At the heart of this site is a tryptophan close to the end of the target chain: a broad, flat, aromatic side chain with a positively charged arginine a few positions further on. What should a small protein place against it?

The target is a thermonuclease family protein from Desulfovibrio; enzymes of this family cut nucleic acids. The binder is a minibinder of 79 residues. All structures and outcomes here come from calculation; none was measured at the bench.

Target sequence: MKKKFLFIFFVWSTAAIWPLLPTPSPAQPCEVIAAHDGDSLRIRQPDGRSVSVRLYGVDCPELGQPYGDAARDLTERLVGQVVDVQPTGGRSWGRDVAVIVLSDGCTLQAALVEAGLAWVDGRFCHSSECDGWRQAQEQAREARRGLWADEGAVPPWVWRRAKK
Starting binder sequence: MSEEEKQRRLRLAREYLREKPEEVYELYLLYKRLLGGREVSEEEKVEFVVDHLNYYGVVRFESPELFEIARRFAREHLQ

Structure prediction before any mutation:
Amino acid sequence: MKKKFLFIFFVWSTAAIWPLLPTPSPAQPCEVIAAHDGDSLRIRQPDGRSVSVRLYGVDCPELGQPYGDAARDLTERLVGQVVDVQPTGGRSWGRDVAVIVLSDGCTLQAALVEAGLAWVDGRFCHSSECDGWRQAQEQAREARRGLWADEGAVPPWVWRRAKK
Amino acid sequence: MSEEEKQRRLRLAREYLREKPEEVYELYLLYKRLLGGREVSEEEKVEFVVDHLNYYGVVRFESPELFEIARRFAREHLQ
Repeated sequence: MKKKFLFIFFVWSTAAIWPLLPTPSPAQPCEVIAAHDGDSLRIRQPDGRSVSVRLYGVDCPELGQPYGDAARDLTERLVGQVVDVQPTGGRSWGRDVAVIVLSDGCTLQAALVEAGLAWVDGRFCHSSECDGWRQAQEQAREARRGLWADEGAVPPWVWRRAKK
Repeated sequence: MSEEEKQRRLRLAREYLREKPEEVYELYLLYKRLLGGREVSEEEKVEFVVDHLNYYGVVRFESPELFEIARRFAREHLQ
């Protein structure tokens, strides 16, 4: 009887190691160590070093801003999981700017935007993924998901401008 | 950037502001509320409109002509 419940505890294992296949070379499987906020996290590379990552192309609410904790909580659910980190080659202030690809092939950016927990940052988002994220943002807005549930959602850039 | 491309982008900015003035205005009201009653200078209003156009990807450049488009919008809609 107890052994049947043990089989329910293991959910899945992703045996695939992305860098072992002939794929675009910059991607590496990394373990998520921590989420600082919705769009910033710390990862462990395969060689054991830790680095900070800033999500490409999106802007989450600040931690003192409404939905800031919700955005961080979504990203924090990745802690202990292995993700594929794709550097964009963008500016890095001690942080790599990257797309984070989850085990199911979706991006963390898409998940945050679809949930109404991030804005697409039009200043920096110019890659092919960005059109899809903009469509997801409009769908989240129409569905009133997350930050779109209340009228007058405040973008992080407006929040930051008002605080300084 | 060519003069033709610049004029195309300026037309996009004018069109957006004509078609969706309430989107800029509603965010501006939230900004004012966050400021707690501090007056917003005319130049801040102009900068706010330009920032809106840039952050939402409507235009991705700055020029004296873009600032003048934003200034006219601010006079008409941002009190």

The tryptophan is the target's W157, and the arginine is R161. In the starting model, three residues of the binder's helix 3, F48, H52 and Y56, pack on W157. D51 does too, and it also forms a salt bridge with R161, as does E47. Y55 packs on W157 and the target's R123, and its backbone hydrogen-bonds with the backbone of G122. Helix 2 brings a greasy row: L27 on P155, L30 on G152 and V154, L34 on V154, W159 and A162, and L35 on A162. Y31, in the same helix, packs on V158, R161 and A162. In a loop after helix 3, R60 packs on H126.

Each candidate below starts from the best design so far. A swap is carried forward only if the candidate beats that design.

## Candidate 1: L35F and R60I

What happens when L35, in helix 2, becomes a larger aromatic residue, while R60, in the loop after helix 3, trades its charge for a greasy branched chain?

Result: The pair is predicted to be harmful, and the starting design stays the best. L35 had packed on the target's A162 and R60 on H126. With both swaps in place, the model finds no placement it can trust, so neither new contact can be read. Phenylalanine may be too bulky beside A162, but the two swaps came together and the blame can't be divided.

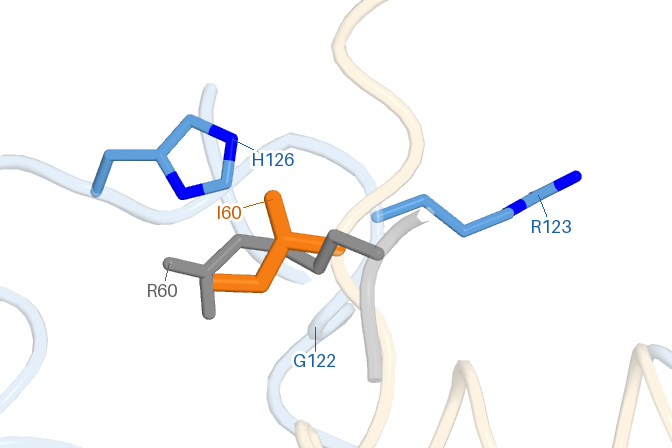
R60I in close-up, with the old side chain gray, the new one orange and the target's G122, R123 and H126 blue. The close-ups each come from a single predicted structure, whose polar contacts are dashed; the discussion ignores those that don't recur across predictions.

## Candidate 2: L34F and H52L

Can helix 2 take a phenylalanine at L34, if helix 3 also swaps the polar ring of H52 for leucine?

Result: This candidate scores far below the best design so far, so neither swap is kept. L34 had sat against V154, W159 and A162 of the target, and H52 against W157. The variant gives no reliable docked structure. Both new residues are greasy, so a lack of greasy character is unlikely to be the trouble; the larger ring at 34 may simply not fit, though H52L could share the fault.

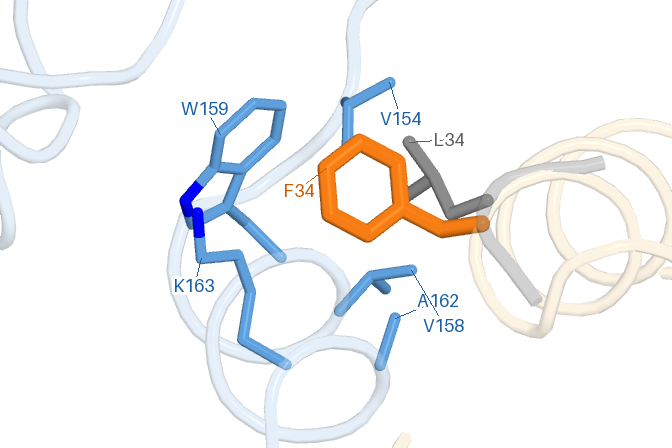
L34F laid onto the earlier design's pose, near the target's V154, V158, W159, A162 and K163.

## Candidate 3: E26R

What if E26, in helix 2 and without a steady contact to the target, flips from negative to positive?

Result: By the model, this design is far more likely to bind, and it becomes the new best, so R26 is carried forward. The new arginine has no steady target contact either, so any benefit has to be indirect. Elsewhere, the binder's E23 now forms a salt bridge with the target's R141, and Y55 also packs on W119. One change looks less welcome: R60 comes near R134, which has the same charge. The contacts don't show how the swap at 26 leads to these shifts.

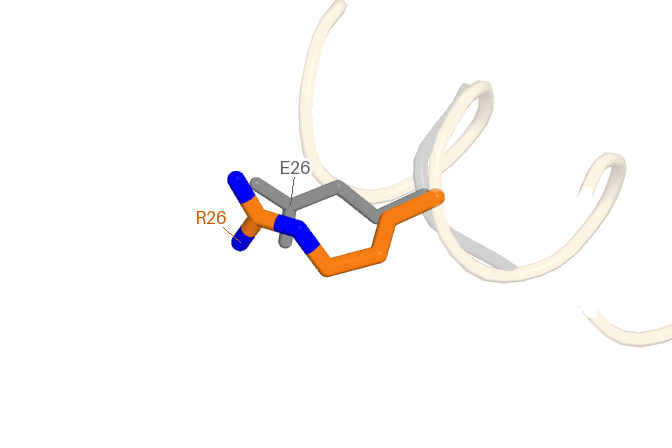
E26R in close-up, with no target residue near enough to be drawn.

## Candidate 4: Y55D

Y55 sits in helix 3. Could a short, negatively charged aspartate do the work of its large aromatic ring?

Result: Far less likely to bind, by the model; Y55 stays. In the best design so far, this tyrosine hydrogen-bonds to the target's D59 and packs on D59, W119, D121, R123 and W157, while its backbone bonds with that of G122. With aspartate, the predicted complex is no longer dependable. A likely reason is that the swap removes the ring and sets a negative charge near two others, D59 and D121.

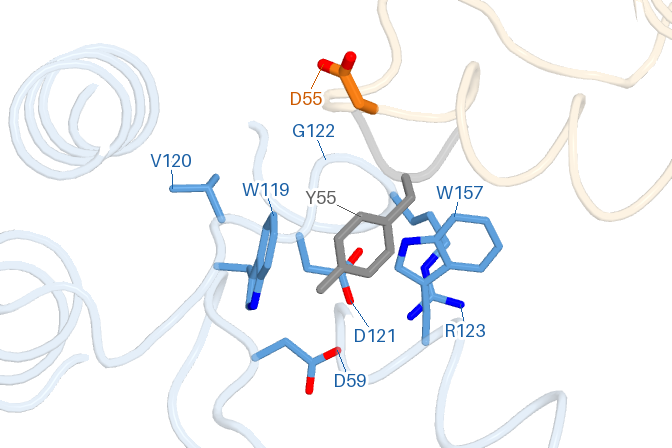
Y55D laid onto the earlier design's pose, with the target's D59, W119, V120, D121, G122, R123 and W157.

## Candidate 5: N54F

Next to Y55 in helix 3 is N54, a modest polar residue. Would a big aromatic ring there find something to hold?

Result: The swap is predicted to be very harmful and is dropped. N54 had only a light touch on the target's G122 and R123, which might suggest spare room. Yet with phenylalanine the model can't settle how the two proteins meet. The larger, greasy ring probably crowds this edge of the interface.

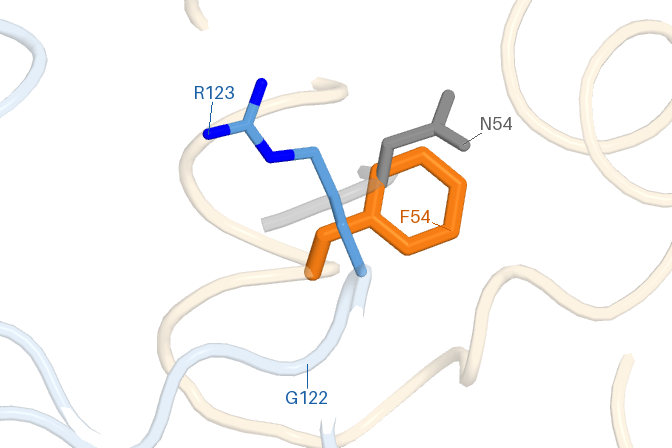
N54F in close-up, beside the target's G122 and R123.

## Candidate 6: L27M and H52E

How do two swaps on neighboring helices fare together: L27 in helix 2 to the more flexible methionine, and H52 in helix 3 to a negatively charged glutamate?

Result: The model places this candidate far below the best design so far, which remains unchanged. L27 had packed on the target's P155, and H52 on W157. Neither contact can be traced in the variant, because its docked arrangement is too uncertain. Methionine is still greasy, so the charge brought up to W157 is the more obvious suspect, but this pair alone can't settle it.

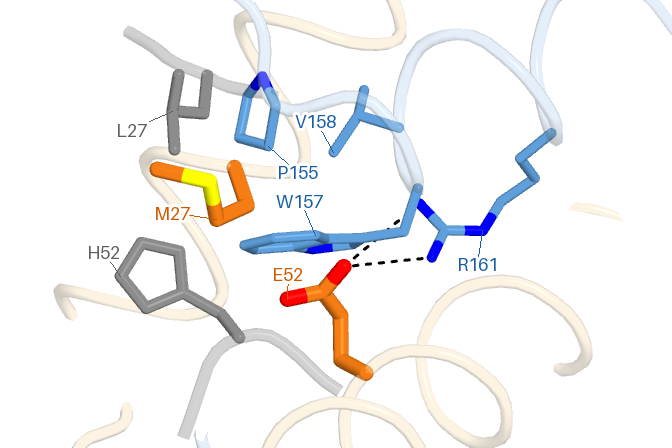
L27M and H52E in close-up, with the target's P155, W157, V158 and R161.

## Candidate 7: R60F

What does the loop residue R60 contribute, and can an uncharged aromatic ring replace it?

Result: Predicted to be harmless: the score hardly moves, and since there is no gain, R60 stays. The arginine side chain had hydrogen-bonded to H126 and to the backbone of C125, and had packed on H126, all while lying near the like-charged R134. F60 keeps only the packing on H126. Losing the hydrogen bonds may be offset by escaping the clash of charges. Around it, Y55 gains packing on P155 and Y56 loses its packing on W157.

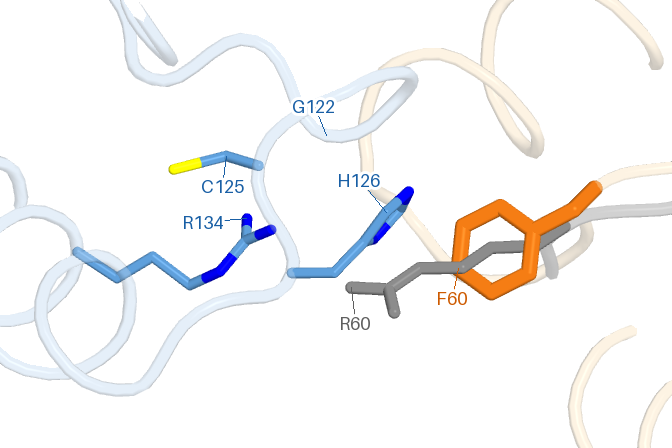
R60F in close-up, near the target's G122, C125, H126 and R134.

## Candidate 8: F48A and R60D

What if F48, in helix 3, is cut back to alanine while the loop's R60 changes from positive to negative?

Result: Binding is predicted to be much less likely, and both swaps are set aside. F48 had packed on the target's W157 and V158; R60 had its bonds to H126 and to the backbone of C125. The model offers no firm arrangement for the altered pair. Alanine is far smaller than phenylalanine, so lost greasy surface against W157 is a reasonable guess, but R60D may also have played a part.

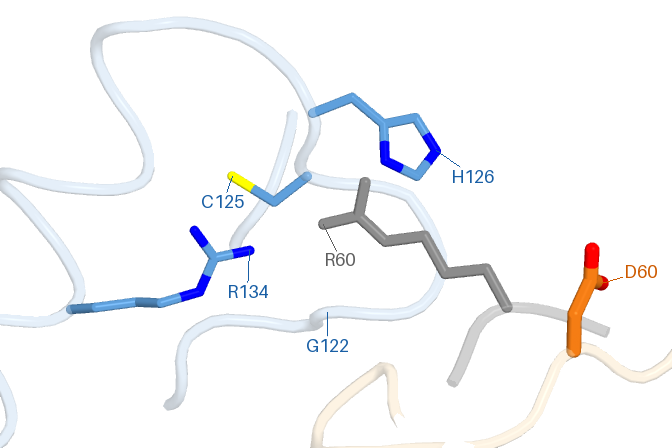
R60D laid onto the earlier design's pose, with the target's G122, C125, H126 and R134.

## Candidate 9: L35F

Tried on its own this time, is phenylalanine acceptable at position 35 of helix 2?

Result: No, by the model's reckoning: the candidate scores far below the best design so far, and L35 is kept. The leucine packs on the target's A162, a small partner. With the larger ring, no believable complex emerges. Here the harm belongs to this swap alone, and excess size is the likeliest cause, since both side chains are greasy.

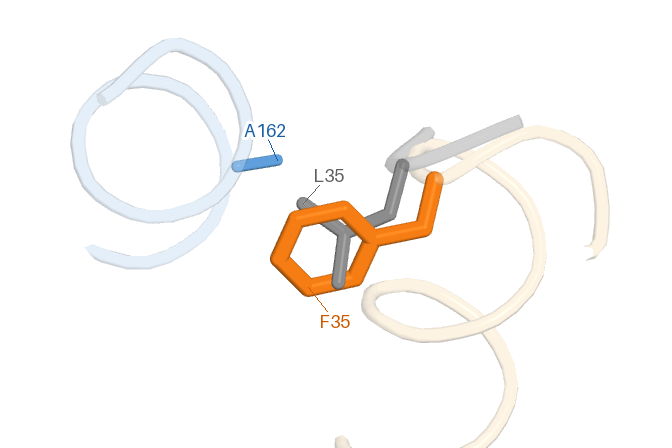
L35F in close-up, with the target's A162.

## Candidate 10: Y31F and G57T

Y31 in helix 2 loses only its hydroxyl group, and G57, in the loop just after helix 3, gains a side chain. Is that a gentle pair of changes?

Result: It is predicted to be severely harmful, and the best design so far stands. Y31 had packed on V158, R161 and A162 of the target, while G57 had only grazed G122. In the variant, the model can't fix the binder in place. Threonine is bulkier and stiffer than glycine, which might disturb the loop, but the lost hydroxyl is an equally open explanation.

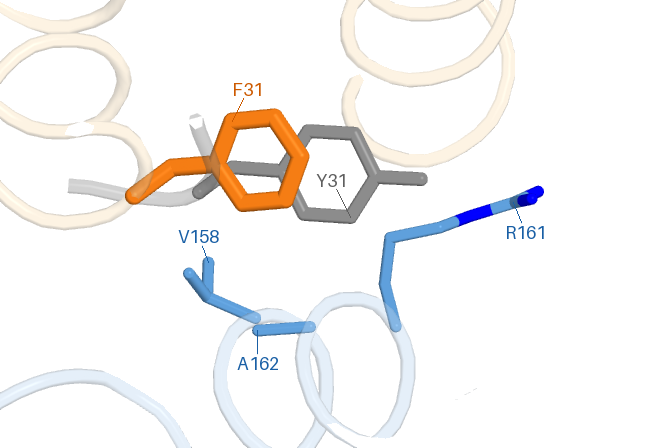
Y31F in close-up, with the target's V158, R161 and A162.

## Candidate 11: F48L and R60S

Leucine is greasy like phenylalanine but has no ring. Does it serve at position 48, when R60 also shrinks to serine?

Result: Far less likely to bind, according to the prediction; neither swap is carried forward. L48 still packs on the target's W157 but loses V158. S60 just grazes H126, with the arginine's hydrogen bonds gone. L27 picks up W157, while Y56 lets go of it. The smaller, ringless side chain at 48 probably covers less of the target, though the loop swap can't be cleared.

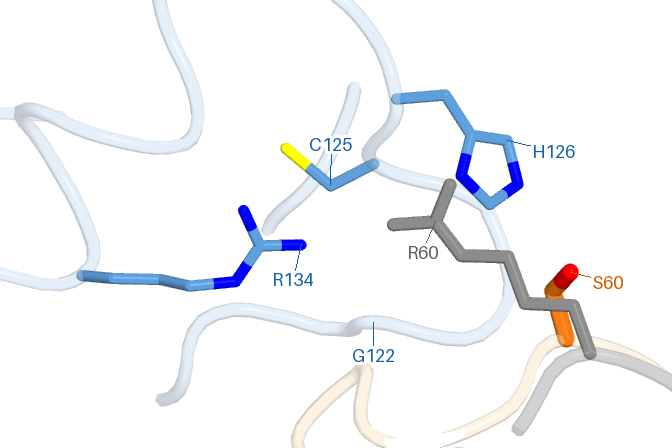
R60S in close-up, near the target's G122, C125, H126 and R134.

## Candidate 12: F48W

If a smaller residue is one way to test position 48, what about a larger aromatic one, tryptophan, with nothing else changed?

Result: The model judges this swap very harmful, and F48 stays. The phenylalanine had packed on W157 and V158. Tryptophan is also greasy and aromatic, yet the predicted complex loses its definition. With aromatic character preserved, the extra size is the natural suspect.

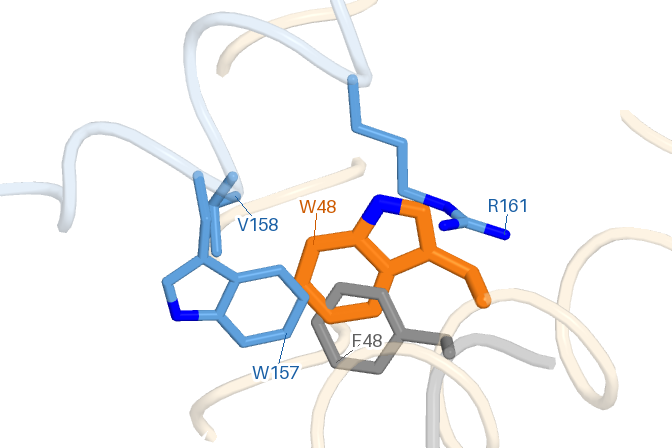
F48W laid onto the earlier design's pose, with the target's W157, V158 and R161.

## Candidate 13: L12A and H52A

What happens when L12, in helix 1 and away from the target, and H52, in helix 3 and facing it, are both trimmed to alanine?

Result: This pair scores above the best design so far and replaces it, so A12 and A52 join R26. Position 12 has no steady target contact before or after. A52 still packs on W157, as H52 did. L27 now also reaches V154 and V158, and F48 reaches R161. There are losses too: the salt bridge from E47 to R161, the packing of Y55 on D59 and that of Y56 on W157. A smaller residue at 52 may let the helices sit closer to the target, but the pair doesn't show which swap helps.

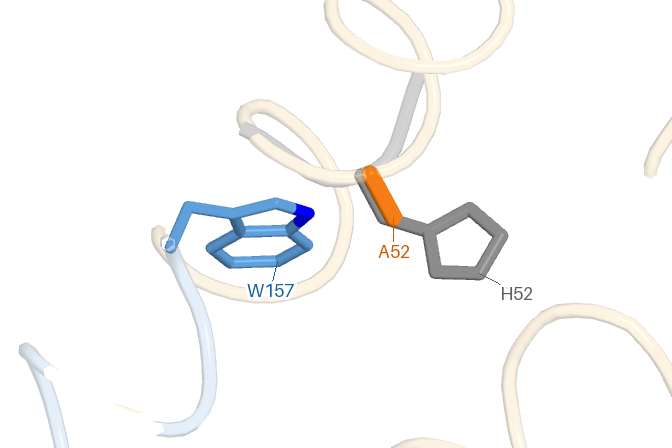
H52A in close-up, with the target's W157.

## Candidate 14: L27Y and G57A

Would tyrosine in place of L27, in helix 2, make more of the site, with G57 in the loop changed to alanine?

Result: The candidate is far less likely to bind, by the model, and both swaps are dropped. Y27 keeps P155 and gains W119, but gives up V154 and V158. There are apparent gains nearby: E47 regains its salt bridge with R161, and Y56 both packs on and hydrogen-bonds to W157. Y55, however, loses P155, and A57 has no steady contact. Perhaps the larger, partly polar tyrosine suits the greasy patch less well than leucine, but G57A is not ruled out.

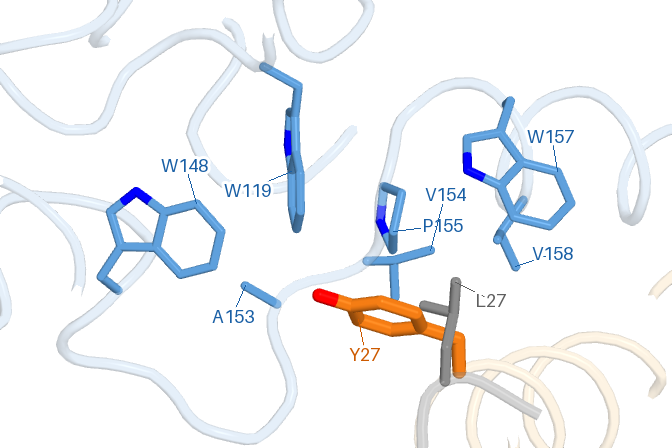
L27Y in close-up, with the target's W119, W148, A153, V154, P155, W157 and V158.

## Candidate 15: Y31F

With nothing else altered, how much does the hydroxyl of Y31 in helix 2 matter?

Result: A great deal, if the model is right: the candidate falls far below the best design so far, and Y31 is kept. Oddly, F31 packs on the same three target residues, V158, R161 and A162. The visible loss is next door, where L27 lets go of V154 and V158. The missing polar group is the only chemical difference, but the contacts don't show how it has so large an effect.

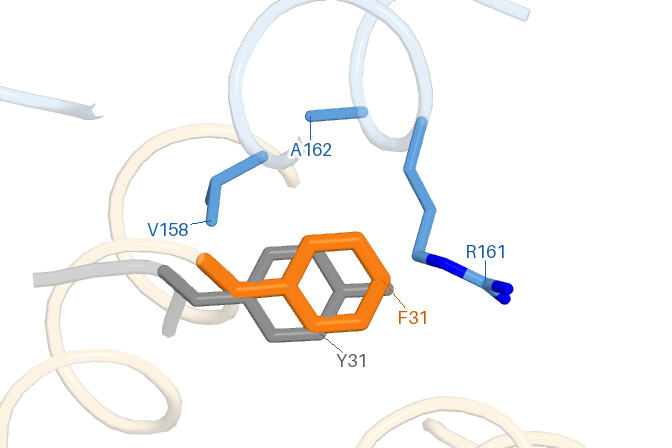
Y31F in close-up, with the target's V158, R161 and A162.

## The best design overall

Which design comes out on top? It is the one from candidate 13, with E26R, L12A and H52A together, and it is predicted to be far more likely to bind than the starting design.

Final binder sequence: MSEEEKQRRLRAAREYLREKPEEVYRLYLLYKRLLGGREVSEEEKVEFVVDALNYYGVVRFESPELFEIARRFAREHLQ

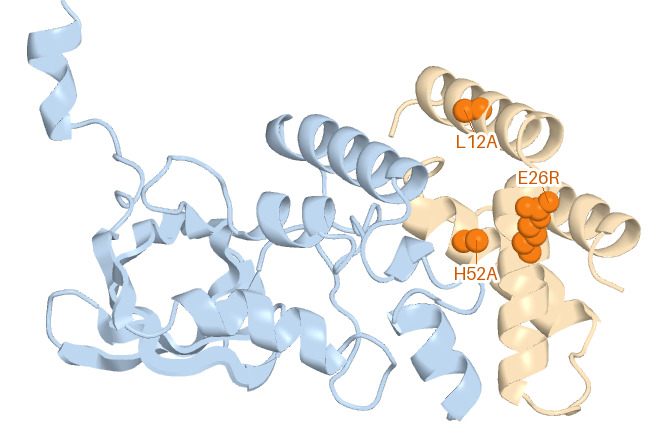
The whole final complex, with the target pale blue, the binder pale orange and the side chains that differ from the start as orange spheres.

## What does this target want from a binder?

The predictions favor a greasy strip on helix 2, packed against V154, P155, V158, W159 and A162 of the target. Leucine is the best choice seen at 27, 34 and 35. Phenylalanine at 35 is harmful by itself; the replacements at 27 and 34 failed only in company, so the case there is softer. L30 belongs to the strip but was never varied. Y31 should stay tyrosine, since losing its hydroxyl alone is costly in the model.

Around W157, helix 3 is best served by a phenylalanine at 48: tryptophan alone is predicted to be harmful, and alanine and leucine fared badly alongside loop swaps. Position 52 accepts a small alanine, at least together with L12A. D51, untested, pairs with R161. Y55 should keep its aromatic ring near D59 and D121, where a negative charge is best avoided, and N54 should not become a bulky ring.

Charge matters beyond direct contact. The predictions favor arginine at 26, where the gain came with a salt bridge between E23 and the target's R141. The loop position 60 is more forgiving: arginine and phenylalanine score about alike, while its other replacements were never tested alone. The broad lesson is to match size closely, keep the greasy strip greasy, and treat even a small change in a packed spot as a risk.